# Designing a minibinder for dihydroneopterin triphosphate pyrophosphatase

The target is a bacterial dihydroneopterin triphosphate pyrophosphatase.

Target sequence: MSRYKRPVSVLVVIHSPDLQVLLLERAAHPGYWQSVTGSQEAGEELLATAVREVGEETGIAAAAADLCDWQLSNRYEIFAEWRHRYAPGVRCNTEHVFSLQVAAPSRVTLAAGEHLAYCWLPWREAAERCFSWSNREAILMLPERLAGQKL

Starting binder sequence: MSRKEFLDEEGDDFLIRTLQQAFAMFESGRLKARKSAEEFLALIREFKGFFEKENQEALSRAEKRLEEILR

Backbone model:
């Protein structure tokens, strides 16, 4: 019997100050690239989810203070064809957007079985390469988000 | 992709993150980039037939709107 899917997740765009962006290649779908993503566990705060997923997927030990919570969520109703995958009464998926600035592009340690490879790309190329539209839109927002933060 | 993979298997996270997410962003006016709109249209055309009638009709309406926007 399959467990119910969890309807709340994080998206963490990892980038350098000059907007090189880290992408990870999905093992389940070779050729498809993404930022760090992962579901919130029971009893977990979203910021803790973001820190945990970054560590699990990349080996980067981020402090909670280094993550930027965009206070942006992507909410969408679950199509009827897939509602059986979720607990009764769950109607929506919600993805919460964070970024993490690192000092420079660096090696990452991939989780076995989750990702095949990683790359660092200039932000526009990373947006073109990633497969998810919320991920792409978040990457395209980076220059604006960082300009606001520096002030 | 098989219909079984579409409905129930590990491939559904992929379609949820591509098709369902794009639909929600389009309906709320958040799907801005032309490339994203073109890709969403292609996904609708490829996968619309797997959905039940009500969702197939909703995707057909989005398809028509995207065709007008992208002409």
């Amino acid at each position: 019997m399959s467990r119910y899917k969890r309807p709340v997740s994080v998206l963490v765009v990892i980038h350098s100050p000059d907007l090189q962006v880290l992408l990870l290649e999905r093992a389940a779908h070779p050729g498809y690239w993404q930022s760090v993503t992962g579901s919130q566990e029971a009893g977990e705060e979203l910021l803790a989810t973001a820190v945990r997923e970054v560590g699990e997927e990349t080996g980067i030990a981020a402090a909670a203070a280094d993550l930027c919570d965009w206070q942006l969520s992507n909410r969408y109703e679950i199509f009827a064809e897939w509602r059986h995958r979720y607990a009764p009464g769950v109607r929506c998926n919600t993805e919460h957007v964070f970024s993490l600035q690192v000092a420079a592009p660096s090696r990452v340690t991939l989780a076995a079985g989750e990702h095949l490879a990683y790359c660092w790309l200039p932000w526009r190329e990373a947006a073109e390469r990633c497969f998810s539209w919320s991920n792409r839109e978040a990457i395209l927002m980076l220059p604006e988000r960082l300009a606001g933060q520096k002030l | 992709m098989s219909r079984k993979e579409f409905l129930d298997e590990e491939g559904d996270d992929f379609l949820i993150r591509t098709l369902q997410q794009a639909f929600a962003m389009f309906e709320s006016g958040r799907l801005k980039a032309r490339k994203s709109a073109e890709e969403f249209l292609a996904l609708i055309r490829e996968f619309k037939g797997f959905f039940e009638k009500e969702n197939q009709e909703a995707l057909s309406r989005a398809e028509k709107r995207l065709e007008e926007i992208l002409r």

All structures and binding outcomes described here are computed, not measured.

## Design 1

Q: What do Q21G, in helix 2, and F51I, in a loop, do to the starting binder?

A: The design comes out behind in the prediction. In the parent sequence, Gln21 lies against target Tyr76 and hydrogen-bonds to target Ser132 and Ser134, while binder Phe51 meets target Phe79, Glu81 and Trp82. The variant cannot be placed reliably. Glycine has no side chain to make those bonds and tends to loosen a helix, though either swap could be responsible.

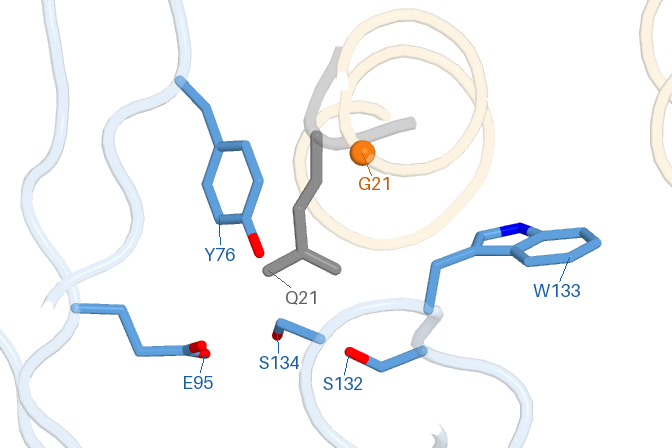
Q21G near target Tyr76, Ser132 and Ser134, with the old side chain in gray, the new one in orange and target residues in blue. Throughout, dashed lines are the polar contacts of just the one model drawn; the description keeps to bonds found in a majority of the models.

## Design 2

Q: How does Q21H fare together with the loop swap E52R?

A: The prediction puts this pair far behind the parent sequence. Histidine may not reproduce the hydrogen bonds of binder Gln21. Binder Glu52 touches target Glu81 and bonds to it through its own backbone, so arginine might seem a good charge match. No dependable binding arrangement emerges, however, and the two effects cannot be separated.

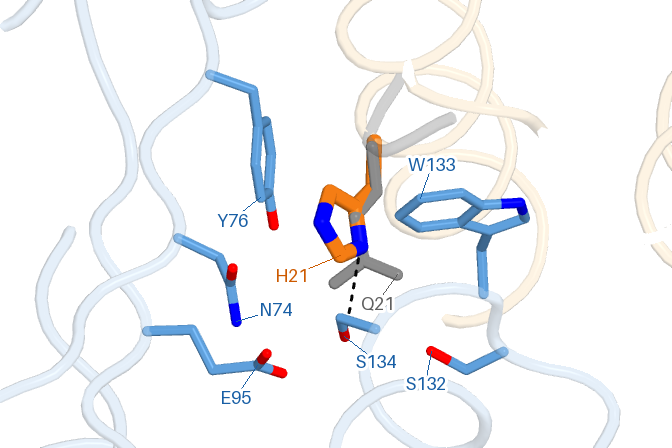
Q21H beside target Tyr76, Ser132, Trp133 and Ser134.

## Design 3

Q: What happens with D12Q alone, in the loop before helix 2?

A: It comes out far behind. Binder Asp12 only grazes target Arg85, and the position of Gln12 is uncertain, so the contacts do not explain so large a setback. The negative charge may matter near the target's basic side chains.

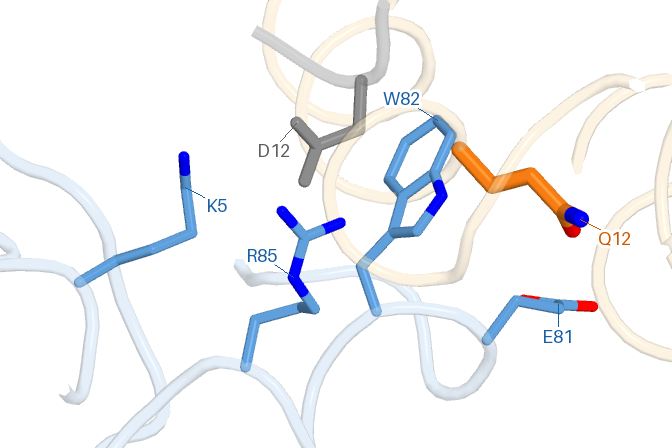
D12Q overlaid on the parent's pose, with target Lys5, Glu81, Trp82 and Arg85.

## Design 4

Q: Where do S36V and E39H, both in helix 3, leave the binder?

A: They leave it far behind in the prediction. Binder Ser36 and Glu39 both rest against target Trp133 and engage target Arg136, through a hydrogen bond and a salt bridge respectively. Valine lacks the hydroxyl and histidine the negative charge. Either change might contribute, but the modelled complex is too uncertain to say.

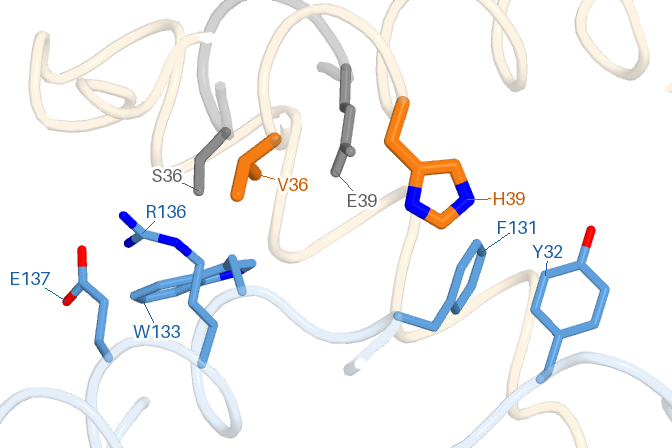
S36V and E39H near target Phe131, Trp133 and Arg136.

## Design 5

Q: What is the effect of F23I, in helix 2, combined with E52Q?

A: This design trails the parent sequence by a wide margin. Binder Phe23 contacts target Phe79, and binder Glu52 contacts target Glu81. Isoleucine removes an aromatic partner for that target ring, and glutamine removes a charge. Without a trustworthy placement of the variant, neither can be singled out.

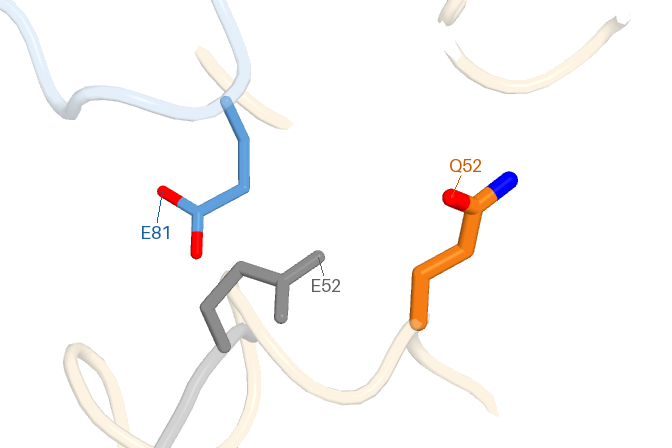
E52Q superimposed on the parent's pose, next to target Glu81.

## Design 6

Q: How does the prediction respond to F14W in helix 2?

A: Tryptophan comes out behind. Binder Phe14 nestles among the rings of target His29, Tyr32 and Phe131, whereas the variant finds no clear seat on the target. A plausible reading is that this patch accommodates a phenyl ring better than the bulkier indole.

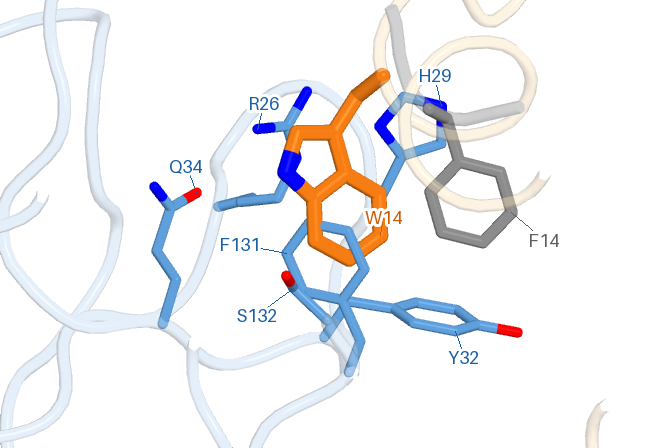
F14W laid onto the parent's pose, among target His29, Tyr32 and Phe131.

## Design 7

Q: What follows from making L15Y and Q20R together in helix 2?

A: The binder falls far behind in the prediction. Its Leu15 touches target Trp82. Its Gln20 fits among target Tyr76, Ile78, Phe79 and Trp82, and hydrogen-bonds to the target backbone at Glu77 and Phe79. A longer, charged arginine may not suit that close fit, but tyrosine also adds bulk, and the new contacts are unresolved.

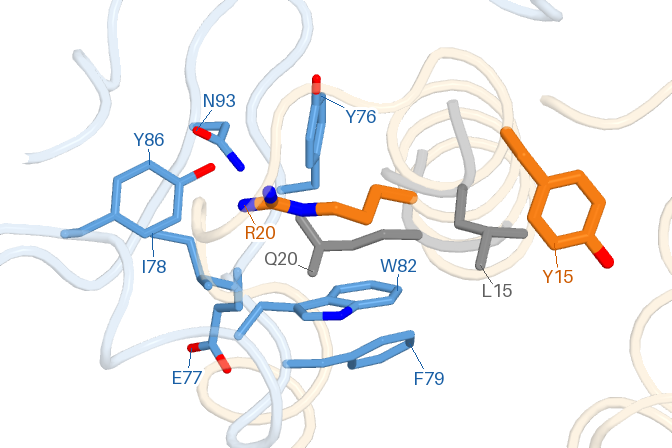
L15Y and Q20R overlaid on the parent's pose, with target Tyr76, Glu77, Ile78, Phe79 and Trp82.

## Design 8

Q: How does L7R, in helix 1, compare with the parent sequence?

A: It comes out behind. Binder Leu7 leans on target Glu81, where arginine could in principle form a salt bridge. The variant yields no reliable complex to support that idea: a nearby opposite charge does not guarantee a useful pairing.

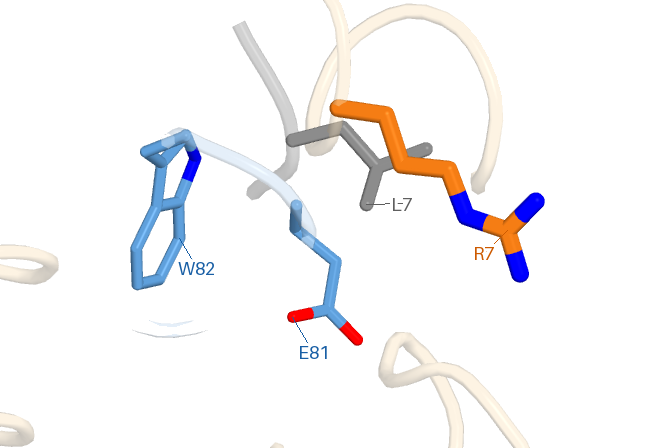
L7R beside target Glu81 and Trp82.

## Design 9

Q: What do E39N, in helix 3, and the loop swap F51L do together?

A: They come out ahead in the prediction, and both enter the parent sequence. Binder position 39 gives up its contact with target Trp133 and its salt bridge to target Arg136. As asparagine, it sits against target Phe131 and hydrogen-bonds to that residue's backbone, a job well suited to a short amide. Binder Leu51 keeps target Phe79 and Glu81 but lets go of Trp82.

Other contacts shift too. Binder Phe14 gains target Arg26, binder Leu15 gains target His29 and Tyr32, and binder Thr18 leaves target Trp133. Binder Arg17 loses its salt bridge to target Glu95 but escapes the like charge of target Arg26. The gain could come from either swap or both.

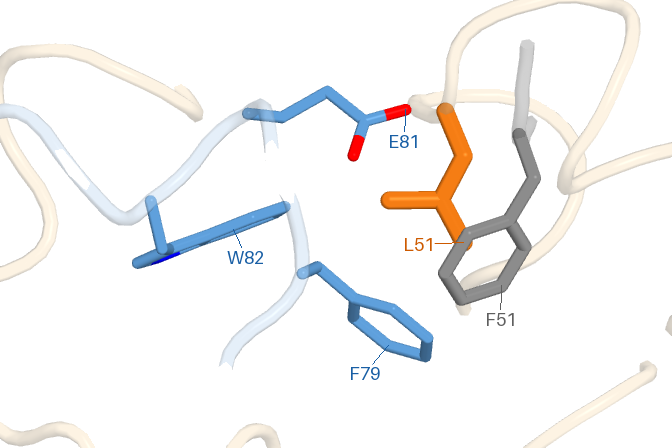
F51L with target Phe79, Glu81 and Trp82.

## Design 10

Q: What if the same positions change again, through N39V and L51Y?

A: The result is far behind the new parent sequence. Valine's side chain cannot make the bond from binder Asn39 to the backbone of target Phe131. Tyrosine brings a larger, more polar group to where binder Leu51 meets target Phe79 and Glu81. Both are possible causes, since the variant's placement is uncertain.

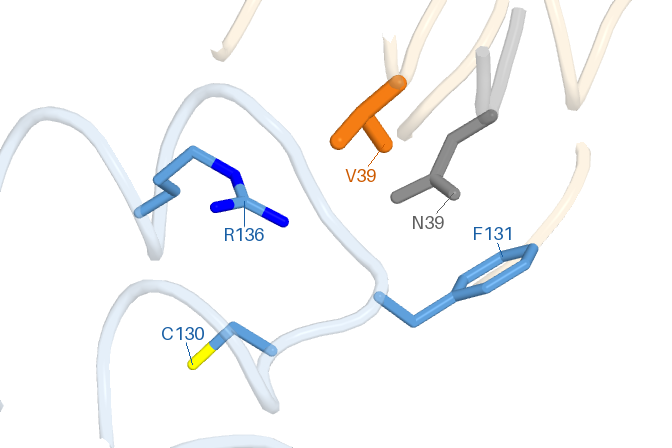
N39V near target Cys130, Phe131 and Arg136.

## Design 11

Q: How do E10R, in a loop, and D13E, in helix 2, fare as a pair?

A: They come out far behind. Binder Glu10 just brushes target Arg85, and binder Asp13 forms a salt bridge with target Lys5. The new arginine could be repelled by these basic residues, and the longer glutamate could disturb the bridge despite keeping its charge. There is no convincing model of the complex to test either idea.

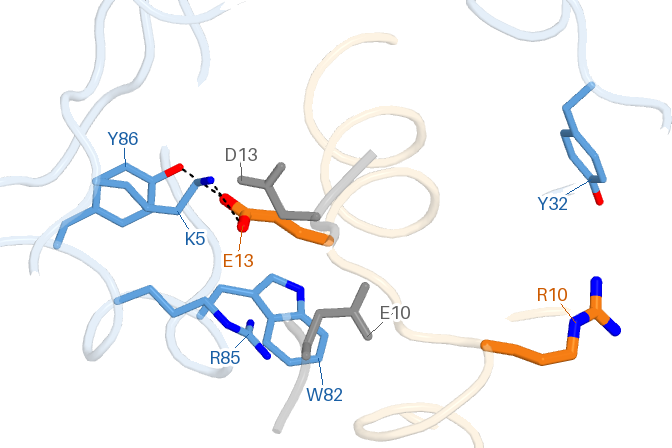
E10R and D13E with target Lys5, Trp82 and Arg85.

## Design 12

Q: What does S36H do on its own in helix 3?

A: In the prediction it lands far behind. Binder Ser36 hydrogen-bonds to target Arg136, while His36 presses against target Trp133 and Arg136 without that bond. Binder Leu31 also gains contact with target Trp133. The extra packing apparently cannot replace a small hydroxyl group, a reading consistent with the valine in design 4.

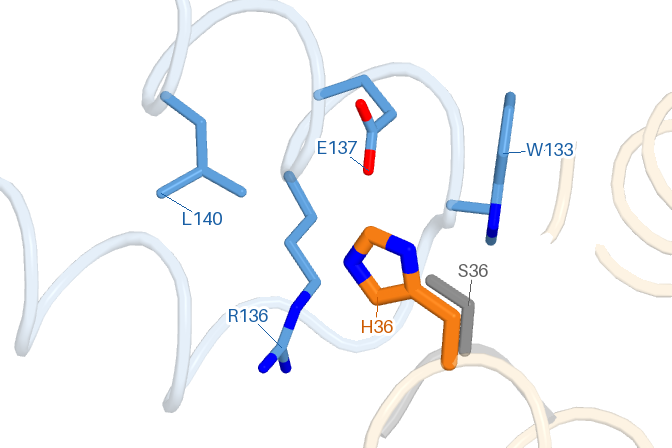
S36H beside target Trp133, Arg136 and Glu137.

## Design 13

Q: Where does F6Y, in helix 1, place the design?

A: It places it far behind the parent sequence. Binder Phe6 rests on target Trp82, and the tyrosine variant has no well-defined position on the target. The added hydroxyl may be costly to bury, although the contacts do not account for the size of the effect.

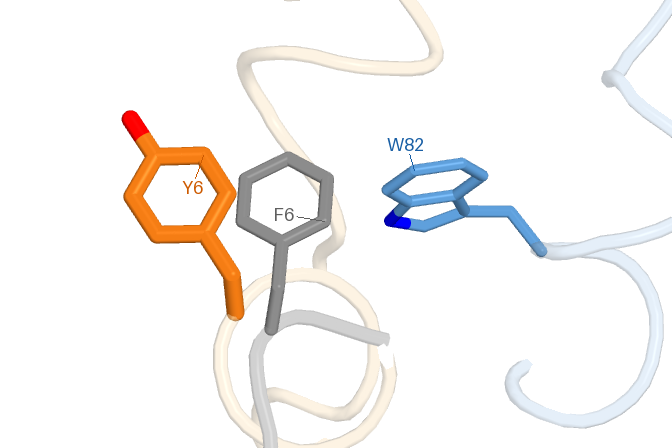
F6Y superimposed on the parent's pose, beside target Trp82.

## Design 14

Q: What is the outcome of D13Y in helix 2?

A: Tyrosine comes out far behind in the prediction. The salt bridge from binder Asp13 to target Lys5 disappears, and the binder shifts. Its Tyr13 lies against target Trp82, His84 and Arg85, with a hydrogen bond to His84. Binder Asp12 takes over target Lys5 but abandons target Arg26 and His29, and binder Phe6 loses target Trp82. The new contacts seem a poor trade for the earlier arrangement.

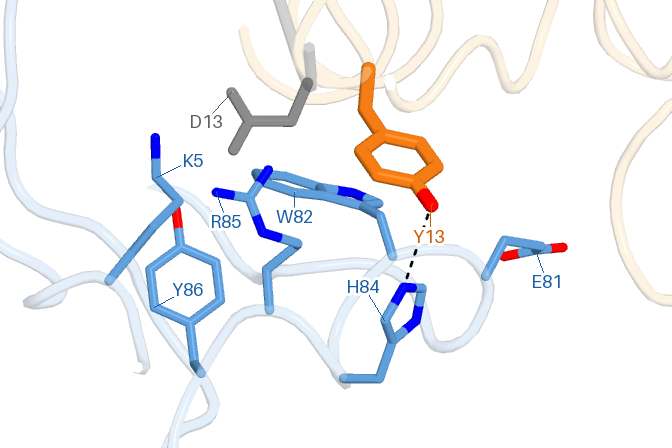
D13Y with target Lys5, Trp82, His84 and Arg85.

## Design 15

Q: How does the binder respond to A42K in helix 3?

A: It comes out ahead, and the swap is carried forward. Binder Ala42 has no consistent contact with the target, but Lys42 hydrogen-bonds to target Tyr32. The long, flexible side chain probably helps by bringing a hydrogen-bond donor to a partner that alanine cannot reach.

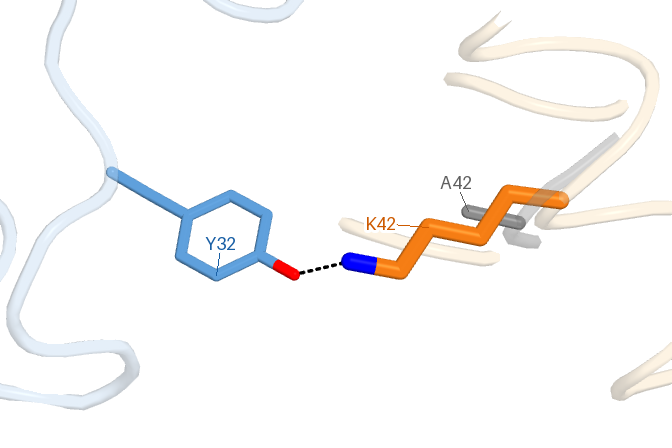
A42K next to target Tyr32.

## Design 16

Q: What happens with T18S in helix 2?

A: The prediction puts serine ahead, so it joins the parent sequence. Binder Thr18 touches target Phe131 and Ser132. Its replacement keeps the Phe131 contact and forms a hydrogen bond to Ser132. Dropping the methyl group may free the hydroxyl to turn toward its partner.

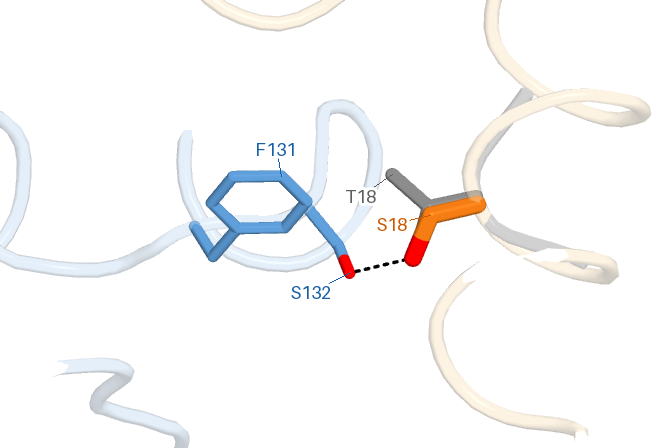
T18S beside target Phe131 and Ser132.

## Design 17

Q: What does E9R do in the loop after helix 1?

A: This design comes out behind. Binder Glu9 only skims target His84 and Arg85, and Arg9 is similarly marginal near target Trp82 and Arg85. Its neighbours change more: binder Glu10 gains salt bridges to target Lys5 and Arg85, and the backbone of binder Gly11 bonds to target His29. Meanwhile binder Asp12 loses its salt bridge to target Arg26 and its contacts with target Ala28 and His29, which may outweigh those gains.

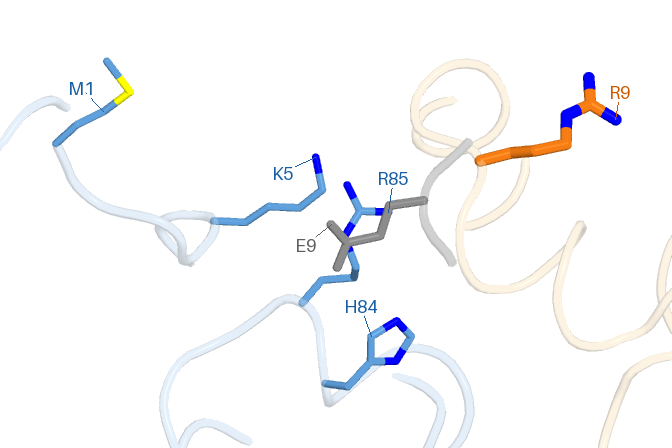
E9R near target Lys5, His84 and Arg85.

## Design 18

Q: How does R61E, in helix 4, affect the prediction?

A: The swap comes out far behind. Neither side chain at binder position 61 makes lasting contact with the target. Even so, binder Phe14 loses target His29, binder Ser18 loses its bond to target Ser132, and binder Gln21 loses target Trp133. The charge reversal may act through the binder's own fold, but direct contacts do not explain it.

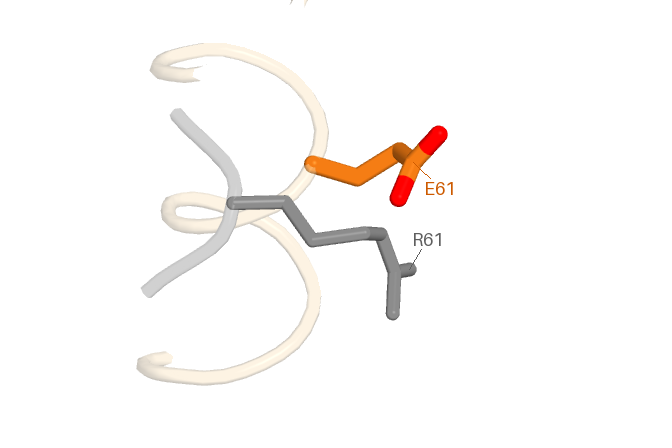
R61E, with no target residue close enough to be drawn.

## What this target wants from a binder

The best sequence is design 16, which carries T18S, E39N, A42K and F51L and comes out far ahead of the start, with a confidently predicted interface.

Final binder sequence: MSRKEFLDEEGDDFLIRSLQQAFAMFESGRLKARKSAENFLKLIREFKGFLEKENQEALSRAEKRLEEILR

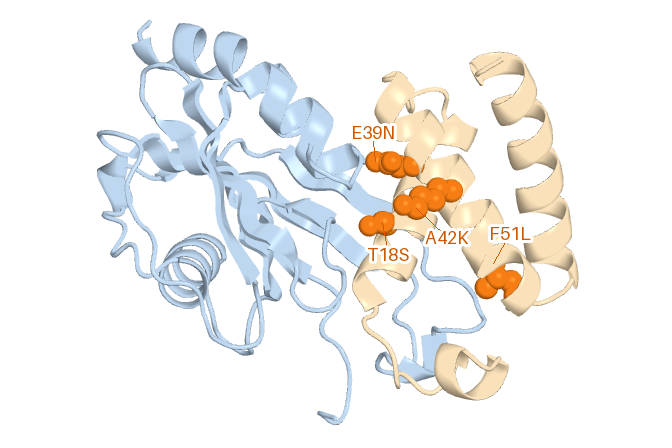
The whole final complex, with the target in pale blue, the binder in pale orange and the side chains changed by T18S, E39N, A42K and F51L as orange spheres.

The predictions favor nonpolar side chains against the target's aromatic surface, many of them from helix 2. Binder Phe14 and Leu15 cover target His29, Tyr32 and Phe131. Binder Phe6 and Ile16 meet target Trp82, binder Leu19 and Leu51 meet target Phe79, and binder Met25 and Leu31 meet target Trp133.

Around that packing, they favor polar groups of suitable reach: serines at binder positions 18 and 36 for target Ser132 and Arg136, and lysine at 42 for target Tyr32. The amides of binder Gln20, Gln21 and Asn39 bond to the target backbone, though none of these positions is changed in isolation. Aspartates at binder positions 12 and 13 pair with target Arg26 and Lys5.

The predictions argue against larger rings at binder positions 6 and 14, bulky replacements at 13 and 36, arginine at 7 or 9, neutralizing Asp12 and reversing the charge at 61. They tend to favor a well-placed new hydrogen bond over extra packing that displaces existing polar contacts.